# Mutating a minibinder against a Phocaeicola plebeius integrase

The target was a site-specific recombinase of the phage integrase family from Phocaeicola plebeius.

Target sequence: MYHLDPDHKERGFLTEDEIQALSAIKLDNPNFALARDLFLFGCWTGISFTDIKNLTTDNIVEMNGASWIVSKRQKTGVSFQIKLMDIPMQIIKRHEAFRTDKRLFNIGSLDMVNRRIKKIAKRCGIEKPISFHSGRHITLSYSLKTRDLQRLSA

Starting binder sequence: QDYFEEIDDELDNIVDSEDNLDVEDIYEKEDEEEPRRRELIAKLSSEKKAKLLYLAAKKRFKGKKGVTVKLEFENGKYHVKVIVYQ

The two are predicted to dock like this:
């Protein structure tokens, strides 16, 4: 269970309303849509940018009626397994048509991704400094809430 | 939206409308001694793609007050600079 800091007014932590605004904003530019989706993918999965960039279709494994990411951290070589919930899976499917090889996402540089994330956040009225890295710190709190709601709906 | 932000947004439009320019970064540079002069710098590895961006930017910003576009090679990278005087 994630413990949120009682003084959670720190910079870089996004509220559920801010996450929802990022999810809902209409982005006609595919590069901005990808940047927004990569940020959310990082929030949901906790996977580093480098490891997301290296993910391929071979890393999606079906087990017991669910899809999983099964891979190794590039930096350490340590294996990891992450169950794909609905939102990350939808993100993967949204970008299938843009693939040029086995990689899940056709990603350029982190600097351009972060630039686009910052512009999108500004358009959503988010004044906090955000980047791909800061999105990873939000992951478990938001994911736990969504998992609970999805279980109840089922 | 101020004038610099308008030029910044238009540069994004140029970068994203051209086919696969592989821009590595776009960053802002200010000179504290010349605060009316601001730069947007697009960094690329490919000379061909840098020249394409340079020409597209020169065309788009032609006649824009206080806007100059330059192409420079520095530290192994090509830089398309959009210089804005306000």
């Amino acid at each position: 269970m994630y413990h949120l800091d009682p003084d959670h007014k720190e910079r870089g932590f996004l509220t559920e309303d801010e996450i929802q605004a990022l999810s809902a904003i209409k982005l006609d530019n595919p590069n901005f849509a990808l940047a927004r989706d990569l940020f959310l993918f990082g929030c949901w999965t906790g996977i580093s940018f480098t490891d997301i960039k290296n993910l391929t279709t071979d890393n999606i494994v079906e087990m017991n009626g669910a899809s999983w990411i099964v891979s190794k951290r590039q930096k350490t070589g340590v294996s990891f397994q992450i169950k794909l919930m609905d939102i990350p899976m939808q993100i993967i499917k949204r970008h299938e048509a843009f693939r040029t090889d086995k990689r899940l996402f056709n990603i350029g540089s982190l600097d351009m991704v972060n630039r686009r994330i910052k512009k999108i956040a500004k358009r959503c009225g988010i004044e906090k400094p955000i980047s791909f890295h800061s999105g990873r710190h939000i992951t478990l709190s938001y994911s736990l809430k969504t998992r609970d709601l999805q279980r109840l709906s089922a | 939206q101020d004038y610099f932000e308008e030029i910044d947004d238009e540069l994004d439009n140029i970068v994203d409308s051209e086919d696969n320019l592989d821009v590595e970064d776009i960053y802002e540079k200010e000179d504290e001694e010349e605060p009316r002069r601001r730069e947007l710098i697009a960094k690329l590895s490919s000379e061909k793609k840098a020249k394409l961006l340079y020409l597209a930017a020169k065309k788009r910003f032609k006649g824009k007050k206080g806007v100059t576009v330059k192409l420079e090679f520095e530290n192994g990278k090509y830089h398309v600079k959009v210089i804005v005087y306000q």

All structures and binding effects described here came from computational prediction, not from laboratory measurement.

## Design 1: D8K

Incorporating D8K was predicted to reduce affinity sharply. In the starting binder, Asp8 sat on the first helix and formed salt bridges with the target's Arg115 and Lys119. With lysine there, the binder could no longer be placed reliably on the target. The likely reason was charge reversal, which put a positive side chain in front of a positive patch. The starting design remained the parent sequence.

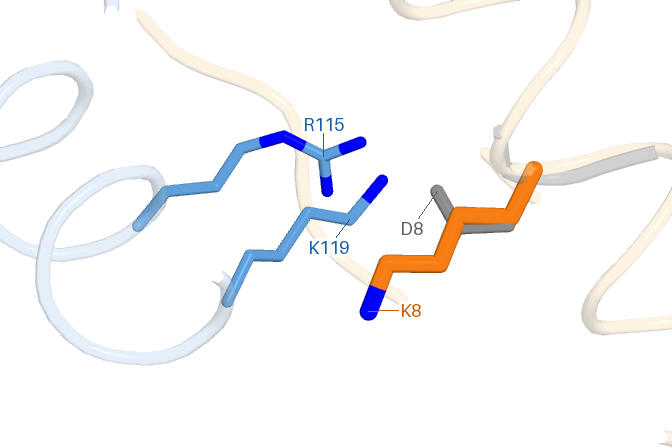
D8K laid onto the parent's pose near Arg115 and Lys119, with the old side chain gray, the new one orange and target residues blue. In every panel, a dashed line is a polar contact in that particular model; only those that persist from model to model count as bonds in the text.

## Design 2: D12W and I26E

D12W with I26E appeared highly detrimental to predicted binding. Asp12, one helical turn beyond Asp8, had formed salt bridges with the target's Arg115 and Lys119 and rested against its Phe32 and Lys119. Ile26, on the binder's first strand, had leaned on target Met112 and Arg115, and its backbone hydrogen-bonded to that arginine.

The variant had no dependable binding mode. Tryptophan removed a charge and added bulk, while glutamate put a charge where a hydrocarbon side chain had been. Either could have been responsible, and neither was kept.

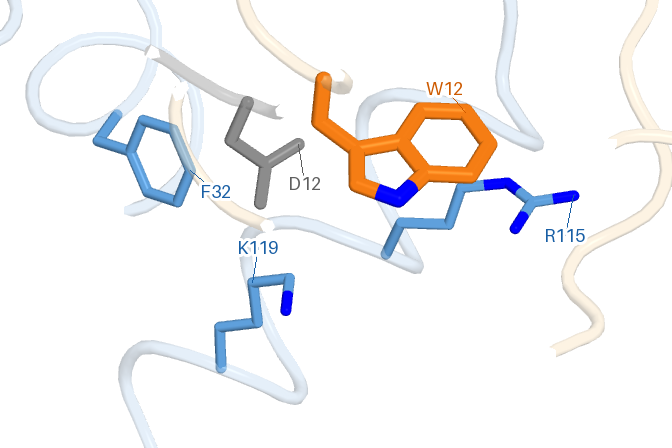
D12W beside the target's Phe32, Arg115 and Lys119.

## Design 3: D2S and D8S

For D2S with D8S, the predicted effect on binding was favorable. Binder position 2, in a loop at the N-terminus, had no lasting contact with the target as either aspartate or serine. At position 8, the salt bridges to the target's Arg115 and Lys119 gave way to hydrogen bonds from serine to the same residues.

Position 8 therefore did not need a negative charge: a small hydroxyl could engage the partners that lysine had presumably repelled. The gain could not be assigned to either serine alone. This design became the parent sequence.

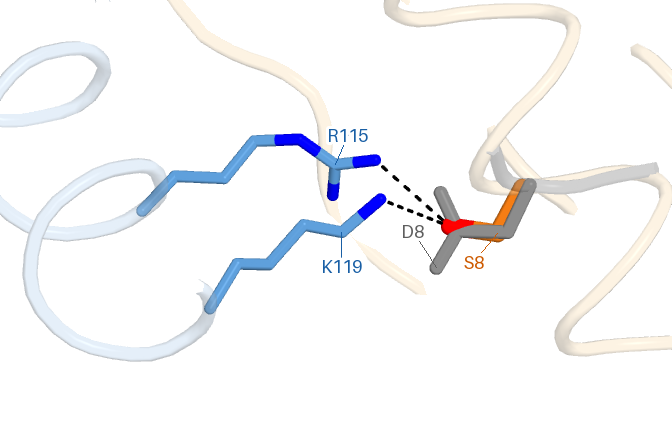
D8S with the target's Arg115 and Lys119.

## Design 4: E24F

Introducing E24F was expected to weaken binding severely. Glu24, on the binder's first strand, had made a backbone hydrogen bond to Ser109 in a target loop. Phenylalanine could in principle have made the same bond, yet the modelled complex became uncertain, so the contact alone did not explain the result. Perhaps the ring disturbed the strand, or the lost negative charge mattered near a basic surface. Glu24 stayed.

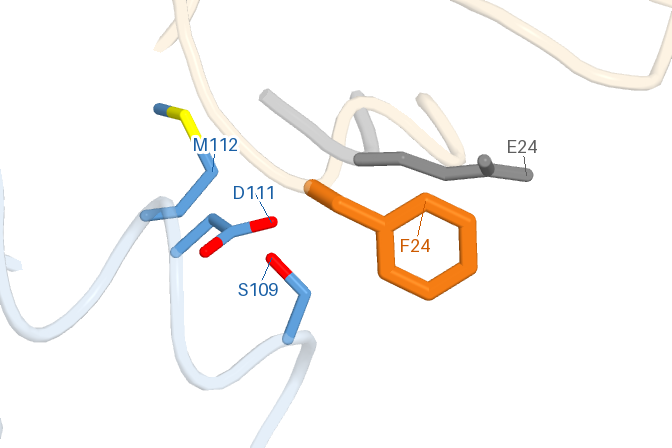
E24F superimposed on the parent's pose, with target residues Ser109, Asp111 and Met112.

## Design 5: E5D and V23I

E5D with V23I looked very damaging to computed binding. Glu5, early in the binder's first helix, had formed a salt bridge with target Lys122. Val23, in the loop before the first strand, had only grazed the target's Ser109 and Met112.

Both mutations were conservative, but no convincing arrangement of the complex emerged. Aspartate is one methylene shorter than glutamate and may have fallen short of the lysine, or the larger isoleucine may have crowded the loop. The parent sequence was retained.

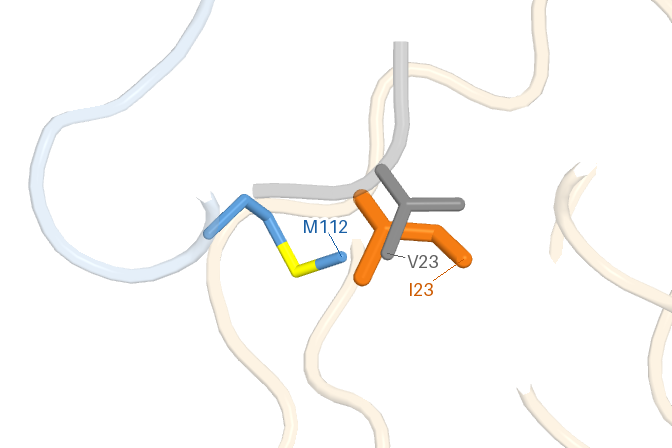
V23I next to the target's Met112.

## Design 6: D16N and D25E

The modelled effect of D16N with D25E was strongly unfavorable. The binder's Asp16, further along the first helix, had nestled against target Asn29 and Asn31, hydrogen-bonded to both, and formed a salt bridge with target Arg116. Asp25, on the binder's strand, had lain against the target's Asp111 despite their like charges.

The variant's position on the target was unresolved. Asparagine kept roughly the shape of aspartate but could not form the salt bridge, and glutamate lengthened a side chain already close to another acid. Both were plausible liabilities, and both were dropped.

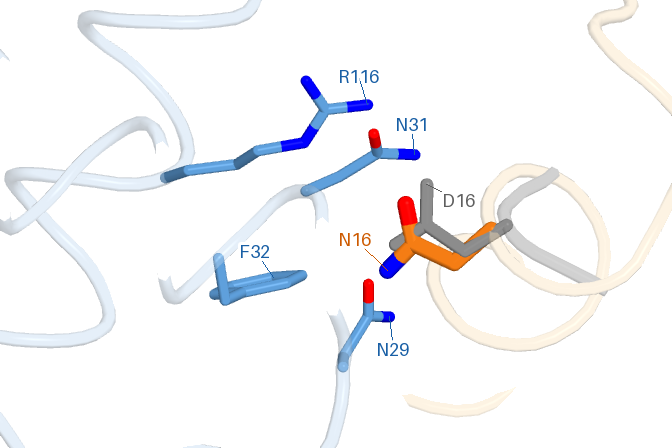
D16N overlaid on the parent's pose among target residues Asn29, Asn31, Phe32 and Arg116.

## Design 7: D12P

Incorporating D12P was predicted to cut affinity drastically. In the parent sequence, Asp12 paired with the charges of target Arg115 and Lys119 and also lay against the lysine. With proline, no trustworthy complex was obtained. Proline has neither a charge nor the backbone NH that a helix relies on, so it probably both removed the salt bridges and distorted the helix. It was not carried forward.

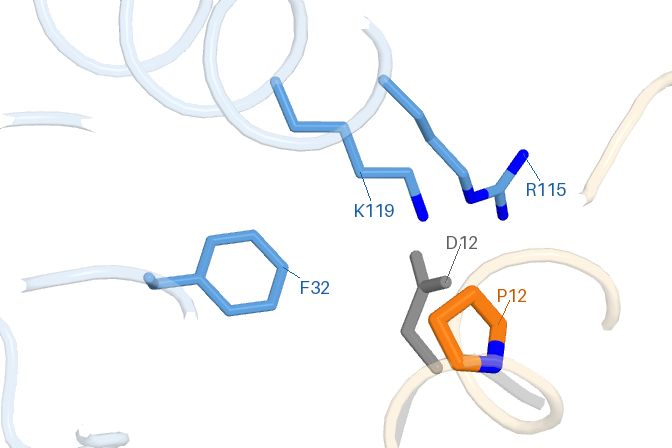
D12P placed on the parent's pose, facing the target's Phe32, Arg115 and Lys119.

## Design 8: E5K and E24I

E5K with E24I appeared to do major harm to predicted binding. The binder lost Glu5, the salt-bridge partner of target Lys122, and the side chain of Glu24, whose backbone had bonded to target Ser109. It no longer settled into a well-defined position.

Lysine facing lysine suggested repulsion, while isoleucine repeated the acid-to-hydrophobe swap of E24F. The two effects could not be separated, and the parent sequence stood.

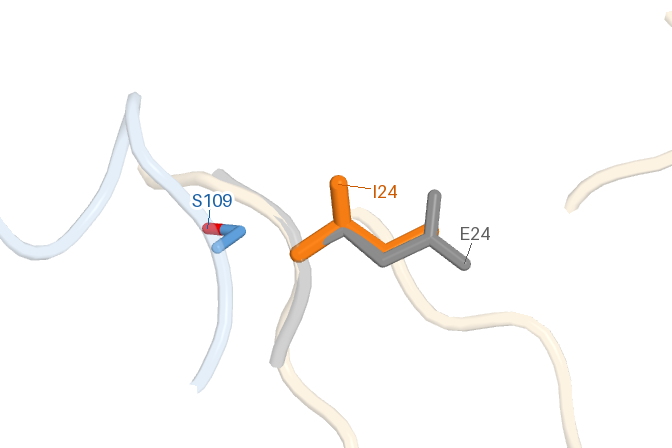
E24I mapped onto the parent's pose near the target's Ser109.

## Design 9: E5L and D25E

For E5L with D25E, the computed effect on binding was heavily unfavorable, and the docking became unreliable. Leucine at binder position 5 suited a helix but offered no charge to target Lys122. Glutamate at position 25 preserved the like-charge pairing with target Asp111 that aspartate had, with added length.

Aspartate, lysine and leucine at position 5 had all appeared in much poorer designs. That suggested a need for both the charge and the reach of glutamate, although each had come with a second mutation. Neither mutation here was adopted.

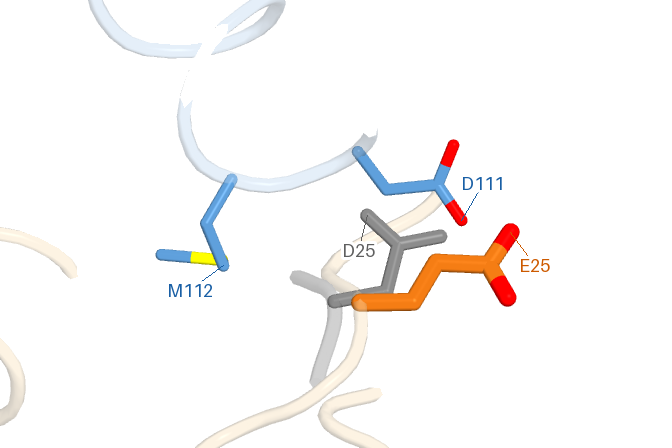
D25E alongside the target's Asp111 and Met112.

## Design 10: S8W and D12Y

Adding S8W and D12Y was expected to lower affinity greatly. The binder's Ser8 and Asp12 had shared the target's Arg115 and Lys119, through hydrogen bonds and salt bridges respectively. Aromatic rings can stack against such cationic side chains, but no credible binding geometry was found. Large rings on neighboring helical turns may have been too bulky, and the charge at position 12 was gone as well. The parent sequence was unchanged.

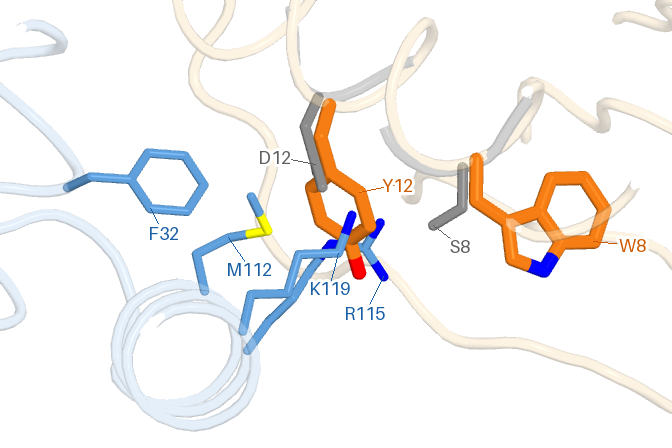
S8W and D12Y set onto the parent's pose, with target residues Phe32, Met112, Arg115 and Lys119.

## Design 11: D12G

D12G seemed deeply detrimental to modelled binding, leaving the binder without a clear placement. Glycine erased the side chain that had linked binder position 12 to the target's Arg115 and Lys119. Since glycine could not crowd anything, excess bulk could not explain every setback at this position. Loss of the aspartate was the common thread, though glycine may also have loosened the helix. Asp12 was kept.

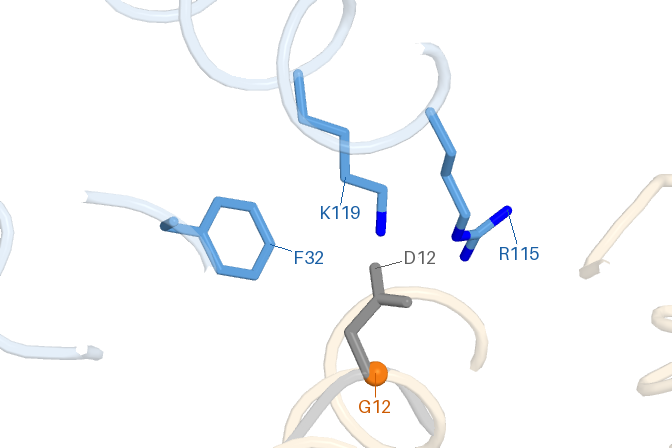
D12G shown on the parent's pose with the target's Phe32, Arg115 and Lys119.

## Design 12: D16G and E24F

The predicted effect of D16G with E24F was very unfavorable. Glycine stripped away the binder side chain that had engaged target Asn29, Asn31 and Arg116, while phenylalanine again replaced the glutamate beside target Ser109. The prediction could not settle on a complex. Because E24F had been about as damaging alone, this design said little about position 16 itself. Both mutations were discarded.

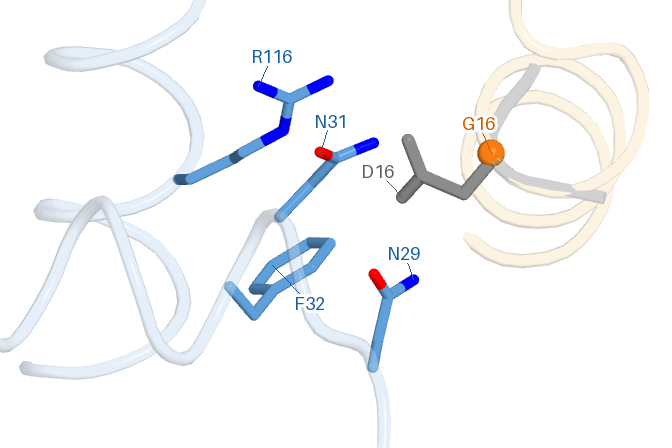
D16G transferred onto the parent's pose near target residues Asn29, Asn31, Phe32 and Arg116.

## Design 13: D12E and D25S

Incorporating D12E and D25S was predicted to reduce affinity steeply. On paper, both looked reasonable. Glutamate retained the charge that binder position 12 presented to target Arg115 and Lys119, and serine relieved the like-charge contact between position 25 and target Asp111.

Even so, the binding mode was poorly defined. Position 12 may have required the exact length of aspartate, or Asp25 may have contributed through its fit or the binder's overall charge. The parent sequence stayed in place.

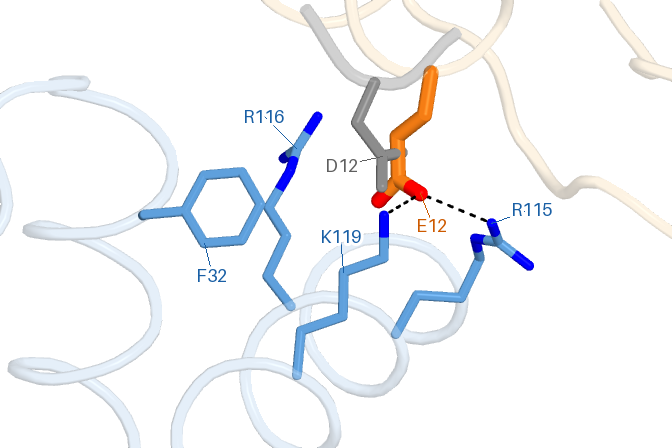
D12E with the target's Phe32, Arg115, Arg116 and Lys119.

## Design 14: Y27E

Y27E appeared beneficial to predicted binding. Position 27 lay on the binder's first strand, and neither tyrosine nor glutamate made a persistent contact with the target. The neighboring Glu28, however, gained a salt bridge with target Arg115.

The benefit was therefore probably indirect. The mutation may have adjusted the strand so that Glu28 could reach the arginine, and the added negative charge may have suited the basic site. This design became the parent sequence.

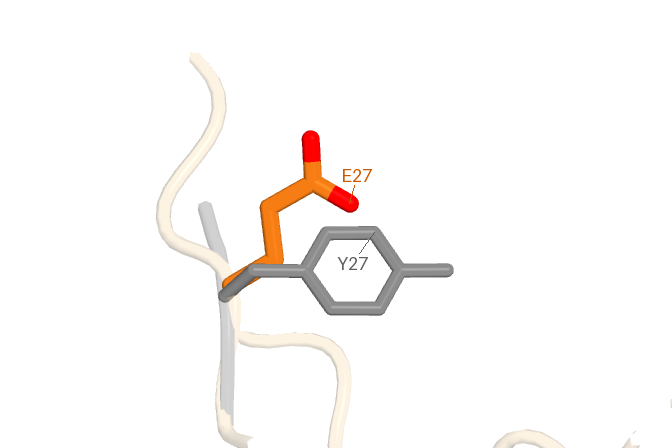
Y27E, with no target residue close enough to be drawn.

## Design 15: E18I and L55A

For E18I with L55A, the computed effect on binding was favorable. Position 18 sat in the loop after the binder's first helix and position 55 in its second helix. Neither engaged the target consistently before or after, so contacts did not account for the gain. A change in the binder's own conformation was one possibility. Both mutations entered the parent sequence.

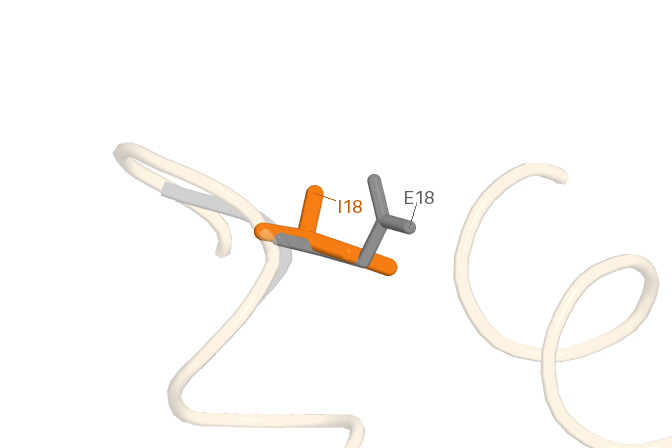
E18I, with no target residue near enough to show.

## Design 16: I26D

Introducing I26D was expected to weaken binding dramatically. The binder's Ile26 had fitted against target Met112 and Arg115 while its backbone hydrogen-bonded to the arginine. Aspartate might have paired with that arginine, but the complex lost its defined arrangement.

Isoleucine favors strands and offers a nonpolar surface to methionine, whereas aspartate does neither well. Together with the earlier design containing I26E, this suggested that position 26 needed hydrophobic contact more than another acid. The mutation was not kept.

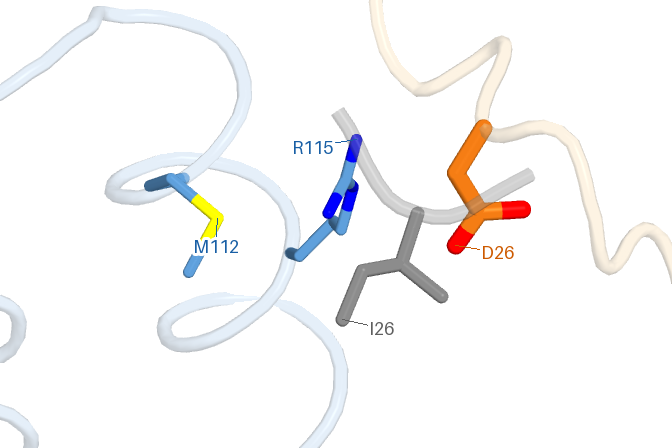
I26D beside the target's Met112 and Arg115.

## The final sequence

Design 15 was the best overall, carrying D2S, D8S, E18I, Y27E and L55A. Its predicted binding was far better than that of the starting binder, and its interface was modelled with confidence.

Final binder sequence: QSYFEEISDELDNIVDSIDNLDVEDIEEKEDEEEPRRRELIAKLSSEKKAKLLYAAAKKRFKGKKGVTVKLEFENGKYHVKVIVYQ

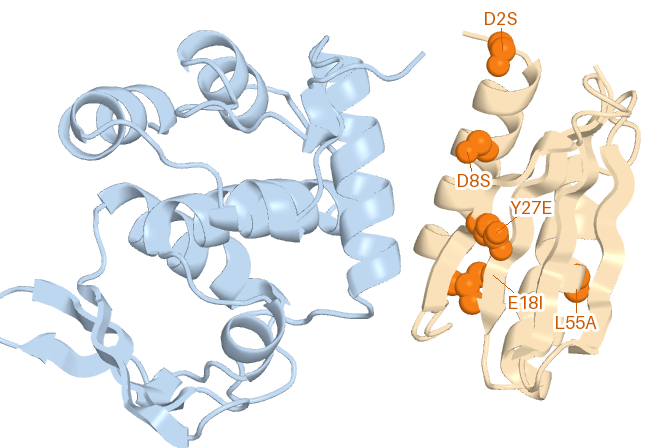
The whole final complex, with the target pale blue, the binder pale orange and side chains that differ from the start as orange spheres.

## What this target wants from a binder

The predictions favored a helix presenting acidic and small polar side chains to the target's basic surface. Binder Glu5 met Lys122, Asp9 met Lys119, and Ser8 hydrogen-bonded to Arg115 and Lys119. Asp12 bridged the same pair and touched Phe32, while Asp16 engaged Asn29, Asn31 and Arg116. The evidence was firmest for Asp12, since positions 5 and 16 were only changed alongside others and position 9 was never varied.

On the binder's adjoining loop and strand, the predictions favored nonpolar Val23 and Ile26 against target Met112, backbone hydrogen bonds from Glu24 to Ser109 and from Ile26 to Arg115, and Glu28 paired with Arg115. Asp25 remained beside target Asp111 despite the like charge.

They argued against lysine at binder position 8, losing the aspartate at 12, hydrophobic side chains at 24 and acids at 26. Even conservative pairs of interface mutations fared badly, and every improved design left the core contacts in place while changing at least one position outside them.